The target was a Lar-family restriction alleviation protein from Acinetobacter: MNNFYDPCLELKPCPFCGGEAGIARIGNSHTREYVVQIGCRMFGCTVNLRVGAPKGHATSEWVDGKAIEKWNKRVEEQSHEE

The starting binder was a nanobody, numbered sequentially rather than by an antibody scheme: QVQLQESGGGLVQPGGSLRLSCIASGRISSDDPMGWFRQVPGKERTFVSGINLRYGTSYYVNSVKGRFTISRDRAKNTVYLQMNSLKPEDTAVYYCAALSVETLTMYWGQGTQVTVSS

Predicted starting complex, target first:
């Protein structure tokens, strides 16, 4: 598993390889932003997204929620046709 | 929009080899992975192998590791799947795929049949 990302039960599988997805918090005091990256935890798969917001406009929990929402919505919109 | 064209499928005996090719045309980013899926009639498509176009990092489903090798030619926007030591369970329609990381949209080719039979 790619340990850059922590496990997160709220995340749907990677839309490309179907592997486990995870979350990492990578922006903080030096950038004056909350930045969250969600990505595939499978080695070699590089699918990911980032969501960030200035600390004066958002909480870290809000940024987490937006990143999770974006990952899950895009996965559902791109799921196998049925 | 991205268009994908596969070639290289066919009939081969167990233990044999085939090389699939996929040419991408249209708007594709170096950050967008490309790869191969396969589908047996009556079942859903399953991931086989993928490659990152920018870095060349490859990844495989466990059942094909050591037998299949994915590679790229960035100049031609082409991805290859070298399939060695083929088994009857590898019989499927093989689809080239690309994922737009910007929109998380999957793009598919029309598929190429691979049949492994004695």
């Amino acid at each position: 598993m790619n340990n850059f990302y922590d496990p997160c039960l709220e995340l749907k599988p990677c839309p490309f390889c179907g592997g486990e997805a995870g979350i990492a918090r990578i922006g903080n005091s030096h950038t004056r932003e909350y930045v969250v990256q969600i990505g595939c935890r499978m080695f070699g798969c590089t699918v990911n997204l980032r969501v960030g917001a200035p600390k004066g406009h958002a909480t870290s929990e809000w940024v987490d929620g937006k990143a999770i929402e974006k990952w899950n919505k895009r996965v559902e919109e791109q799921s196998h046709e049925e | 929009q991205v268009q994908l064209q596969e070639s290289g499928g066919g009939l081969v005996q167990p233990g044999g080899s085939l090389r699939l090719s996929c040419i991408a045309s249209g708007r594709i980013s170096s950050d967008d992975p490309m790869g191969w899926f396969r589908q047996v009639p009556g079942k859903e498509r399953t991931f086989v192998s993928g490659i990152n176009l920018r870095y060349g990092t490859s990844y495989y489903v466990n059942s094909v590791k050591g037998r299949f090798t994915i590679s790229r030619d960035r100049a031609k926007n082409t991805v290859y799947l070298q399939m060695n030591s083929l088994k009857p369970e590898d019989t499927a329609v093989y689809y080239c795929a690309a994922l737009s990381v910007e929109t998380l949209t999957m793009y598919w080719g029309q598929g190429t049949q691979v049949t492994v039979s004695s």

The site centred on the target's loop residue F16, surrounded by the binder's P33 (CDR1), F37 and F47 (framework), Y59 (CDR2), and L99 and M106 (CDR3). A second target loop, G44 to V47, lay alongside. All structures and binding outcomes here were computed, not measured. Each design was made from, and compared with, the best so far, called the template.

The first design carried L104M in CDR3, where the leucine had only grazed the target around P15, W71 and V75. It was a far better predicted binder and became the template. M104 packed against the target's P15 and W71, and both it and M106 formed backbone hydrogen bonds with the target's V75. The binder's P33 and T105 also gained packing. Methionine's flexible, unbranched chain probably fitted this spot and let the two backbones pair.

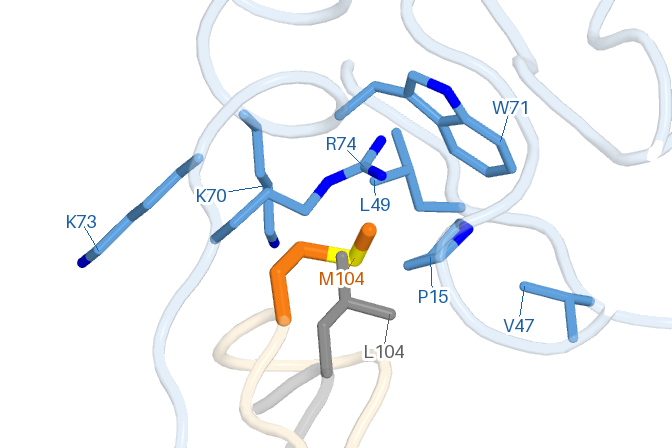
L104M near the target's P15, W71 and K73, with the old side chain gray, the new one orange and target residues blue. The close-ups each come from a single predicted structure, whose polar contacts are dashed; some don't hold up in repeat predictions, and the text doesn't count them.

T57Y/E102T replaced a CDR2 threonine that brushed the target's G44 and T46 and a CDR3 glutamate at the fringe of its K70. The result was a poorer predicted binder, and neither replacement was kept. Both new residues stayed as peripheral as the old, so the contacts offered no explanation.

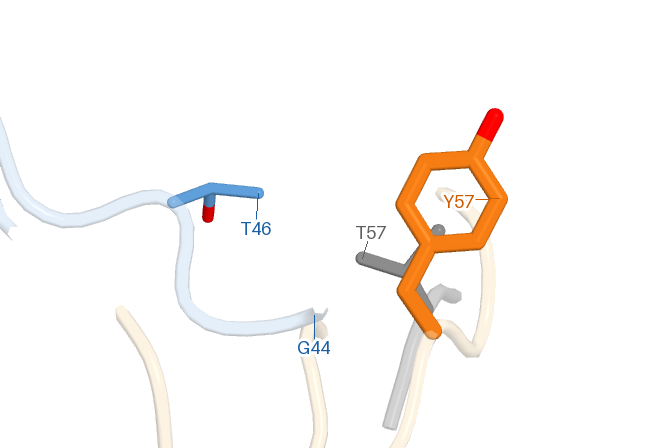
T57Y beside the target's G44 and T46.

Y59R exchanged the CDR2 tyrosine lying against the target's G44 and C45. This design was about as good a predicted binder as the template, which stayed. The arginine held those contacts and reached the target's C17 and M42, while the binder's T57 gained packing and P33 lost some. The position apparently did not require a ring.

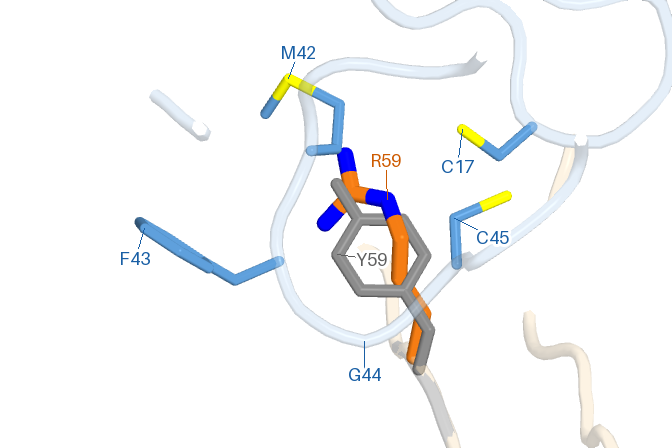
Y59R with the target's C17, M42, G44 and C45.

In G35F/S58D, the CDR1 glycine had sat just within reach of the target's F16, and the CDR2 serine had no consistent partner. The pair gave a far poorer predicted binder, with no reliable docking arrangement, and was dropped. A new ring may have filled space that F16 needed, though the aspartate's part could not be separated.

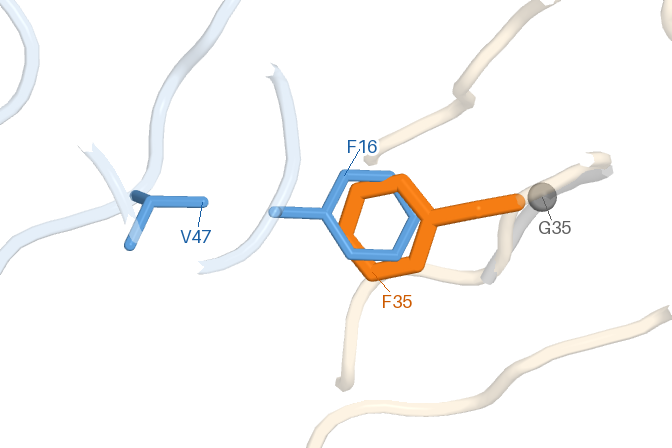
G35F near the target's F16 and V47, with the variant laid onto the template's pose.

N52Q/E102S lengthened the CDR2 asparagine that hydrogen-bonded to the target's T46 and shortened the glutamate near its K70. A better predicted binder emerged, and both replacements entered the template. Q52 actually gave up the hydrogen bond, and S102 remained marginal. The gains came far away, where framework Q3 packed on the target's S79 and bonded to the backbone of its H80. Neither replacement could be credited alone, and the local contacts did not explain the improvement.

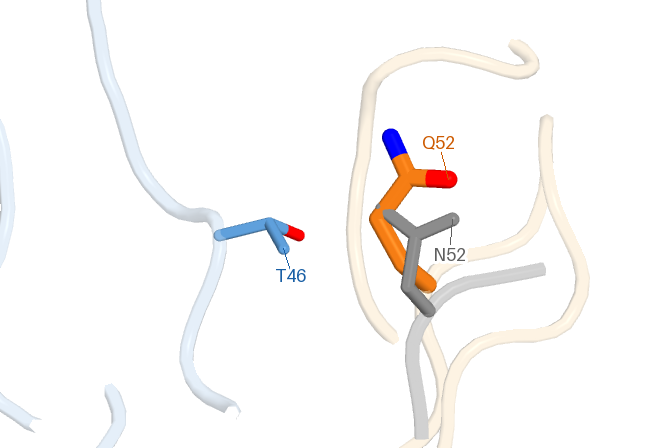
N52Q next to the target's T46.

Y107R altered the CDR3 tyrosine resting on the target's E77. It made a poorer predicted binder and was set aside. The arginine still packed on E77, but framework Q3 and Q110 lost contacts with the target's S79 and H80. Opposite charge was evidently not enough, perhaps because the tyrosine helped position the target's tail.

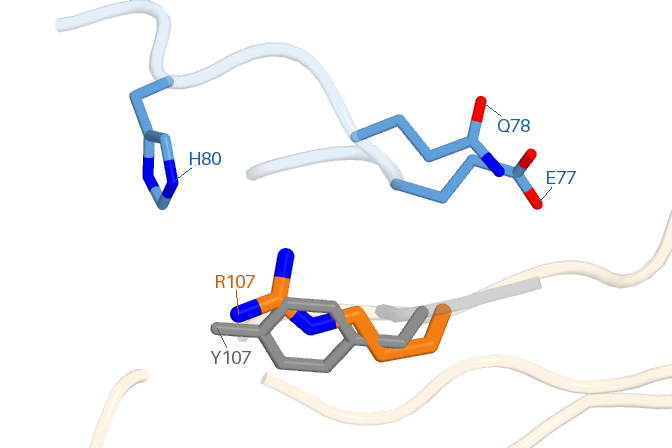
Y107R with the target's E77, Q78 and H80.

M104P changed the methionine that by now packed on the target's P15, W71 and K73 and paired with the backbone of its V75. The design was a far poorer predicted binder, could not be placed confidently, and was discarded. Proline lacks both methionine's reach and a backbone NH, so it probably compromised packing and pairing together.

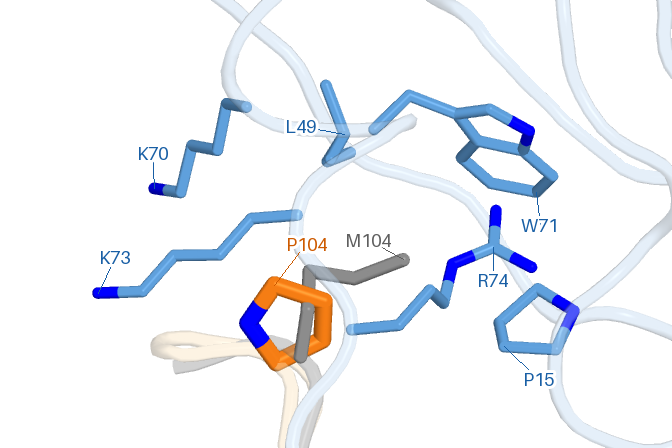
M104P near the target's P15, W71 and K73, with the variant superimposed on the template's pose.

P33S/S102R replaced the CDR1 proline packed on the target's F16 and V47, along with the serine near its K70. This too was a far poorer predicted binder, with no dependable pose, and the template stood. A polar residue in the hydrophobic patch or a positive charge near the lysine could each have been responsible.

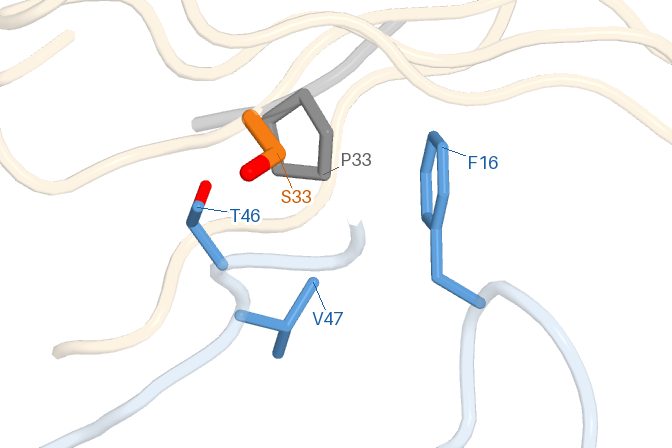
P33S beside the target's F16, T46 and V47.

V101I/M104L enlarged a CDR3 valine that skimmed the target's V47, N48, L49 and K70, and restored leucine at the spot against its P15 and W71. The combination was a far poorer predicted binder, without a convincing pose, and was not retained. Given the first design, losing methionine was the likelier cause.

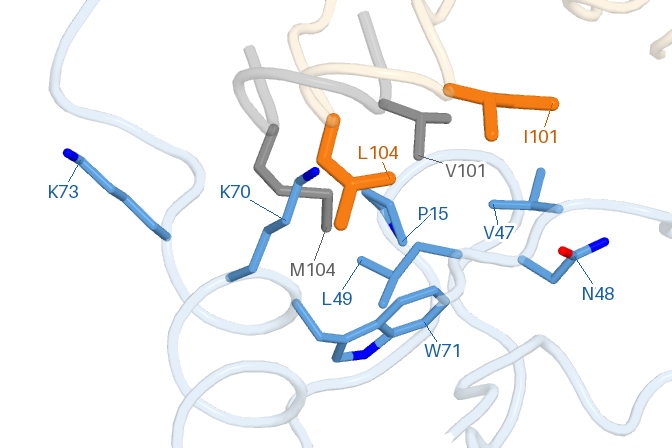
M104L and V101I among the target's P15, V47, L49 and W71.

P33L, made alone, put leucine in place of the proline touching the target's F16 and V47. No trustworthy complex emerged for this far poorer predicted binder, so proline stayed. Hydrophobicity alone did not suffice: proline's compact shape, or its restraint of CDR1, probably mattered.

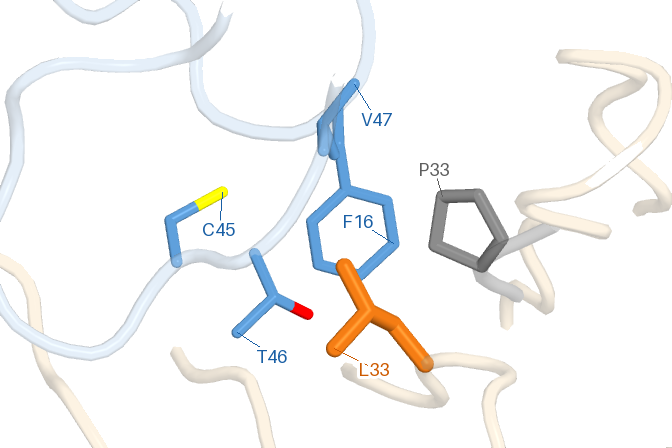
P33L with the target's F16, C45 and V47.

L99I swapped the CDR3 leucine packed against the target's P15, F16 and V47 for its isomer. It proved a far poorer predicted binder and was not carried forward. Isoleucine touched the same residues, and the binder's M104 and M106 even gained packing, so the contacts did not account for the loss. Branching next to the backbone may have fitted this central position badly.

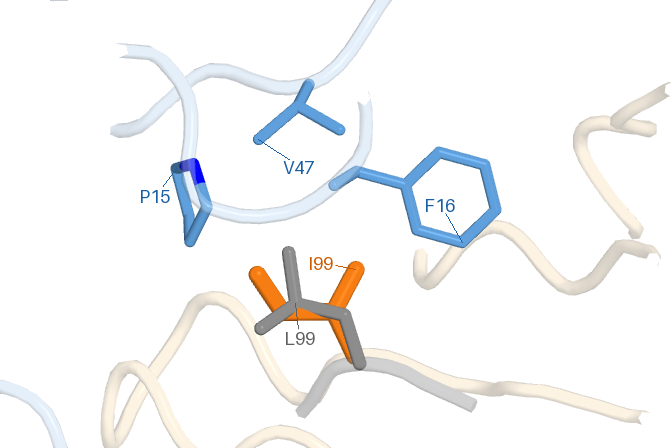
L99I against the target's P15, F16 and V47.

Y59N/V101I shrank the tyrosine then contacting the target's F16, G44 and C45, and again enlarged the valine near its V47. This was a better predicted binder and became the template. N59 kept G44 and C45 while letting go of F16, and I101 now packed on V47. The extra methyl group plausibly extended the hydrophobic patch, although the two effects were not separated. The result also strengthened the case against M104L in the earlier pair.

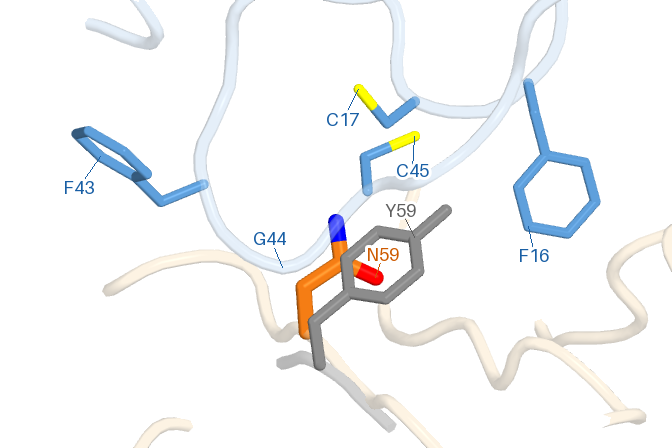
Y59N with the target's F16, G44 and C45.

L99T/S102G replaced the leucine on the target's P15, F16 and V47 and the serine near its K70. The template was retained over this far poorer predicted binder, whose placement was uncertain. Threonine branches at the same carbon as isoleucine and is more polar, which made it a suspect, but glycine could also have loosened CDR3.

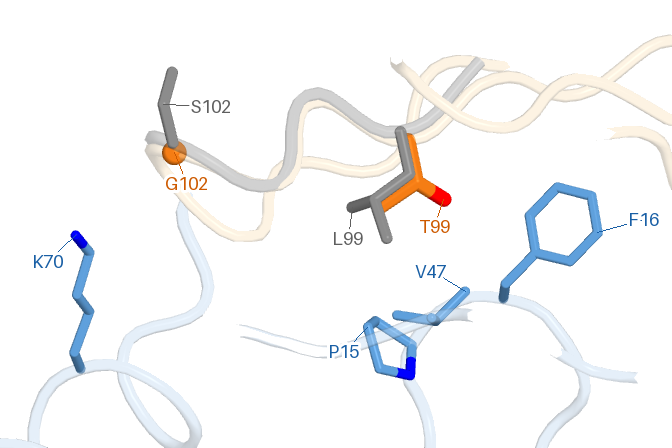
L99T and S102G near the target's P15, F16, V47 and K70.

G50Y/Y107F added a ring to a CDR2 glycine just touching the target's F16 and removed the hydroxyl from the tyrosine on its E77. The outcome was a far poorer predicted binder, and both replacements were dropped. Y50 packed on the target's F16 and C45 and bonded to its T46 backbone, and F107 stayed on E77. However, the binder's Q3, N59 and L99 all lost contacts. The added bulk may have displaced the target, though a role for the hydroxyl remained possible.

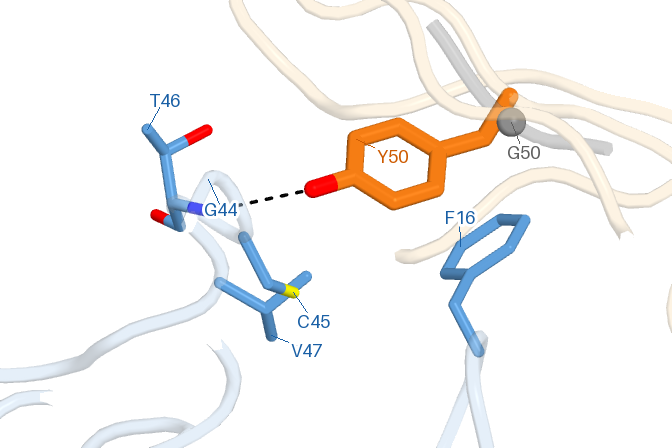
G50Y among the target's F16, C45, T46 and V47.

M34I/Y107K changed a CDR1 methionine at the edge of the target's F16 and, once more, the tyrosine on its E77. It was a far poorer predicted binder and left the template unchanged. I34 remained marginal, K107 found no steady partner, and the binder's Q3 and M104 lost contact with the target's S79 and K73, respectively. As with arginine, positive charge seemed no substitute for tyrosine, though M34I may have contributed.

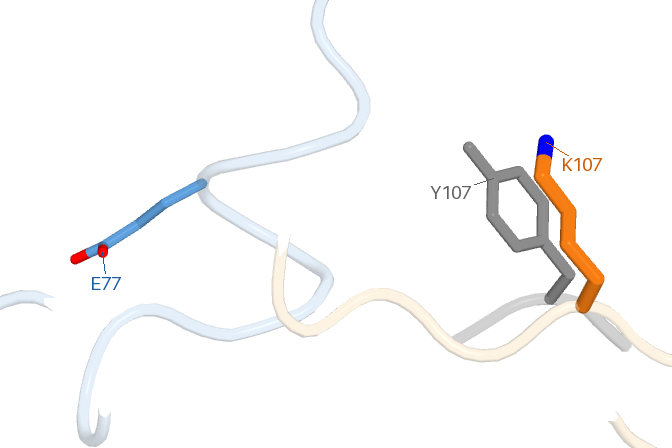
Y107K near the target's E77.

I101Y/M104T replaced the isoleucine on the target's V47 and the methionine against its P15, K70, W71 and K73. This far poorer predicted binder had no reliable pose and was not kept. Threonine was probably too short and polar for methionine's place, and tyrosine may have crowded V47.

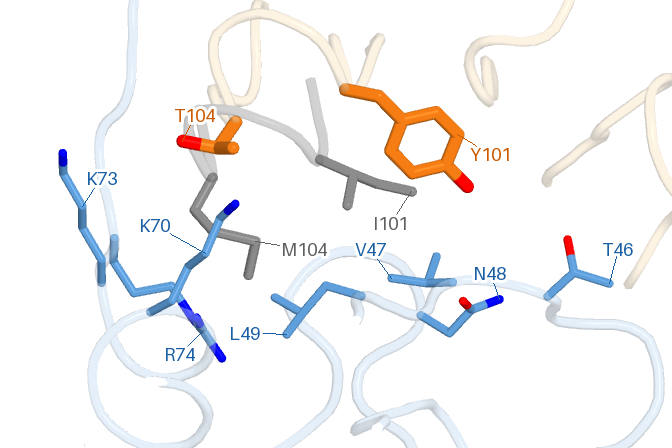
M104T and I101Y near the target's V47, L49, K70 and K73, with the variant overlaid on the template's pose.

The best design overall combined N52Q/Y59N/V101I/E102S/L104M and was a far better predicted binder than the start, with a confidently modelled interface: QVQLQESGGGLVQPGGSLRLSCIASGRISSDDPMGWFRQVPGKERTFVSGIQLRYGTSNYVNSVKGRFTISRDRAKNTVYLQMNSLKPEDTAVYYCAALSISTMTMYWGQGTQVTVSS

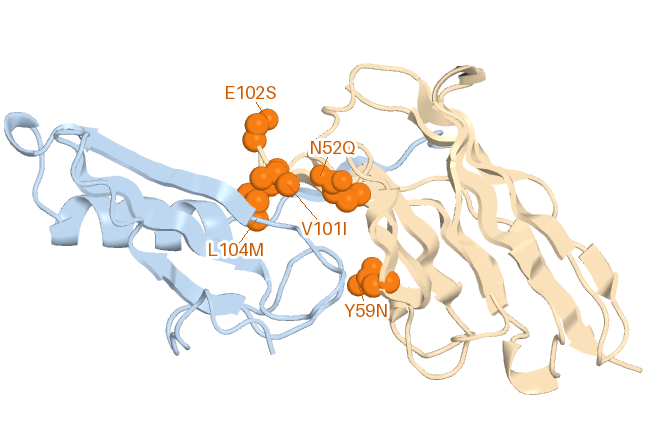
The final complex, with the target pale blue, the binder pale orange and side chains differing from the start as orange spheres.

The predictions favored a closely fitted hydrophobic surface around the target's P15, F16 and V47, built from the binder's P33, F37, F47, L99, I101 and M106. Shape appeared critical, since even hydrophobic replacements at 33 and 99 fared badly. Methionine at binder position 104, reaching the target's P15 and W71, gave the clearest single gain. Beyond it, the binder's M104, M106 and W108 paired backbone to backbone with the target's V75, E77 and S79, with Y107 resting on E77 and framework residues holding the tail out to H80.

Binder position 59 accepted varied side chains, and the hydrogen bond from position 52 appeared dispensable. The predictions argued against shortening or branching residue 104, branching residue 99 next to its backbone, and trading Y107 for a positive charge. Less certainly, because those replacements came in pairs, they favored keeping glycine at 35 and 50, leaving room for the target's F16.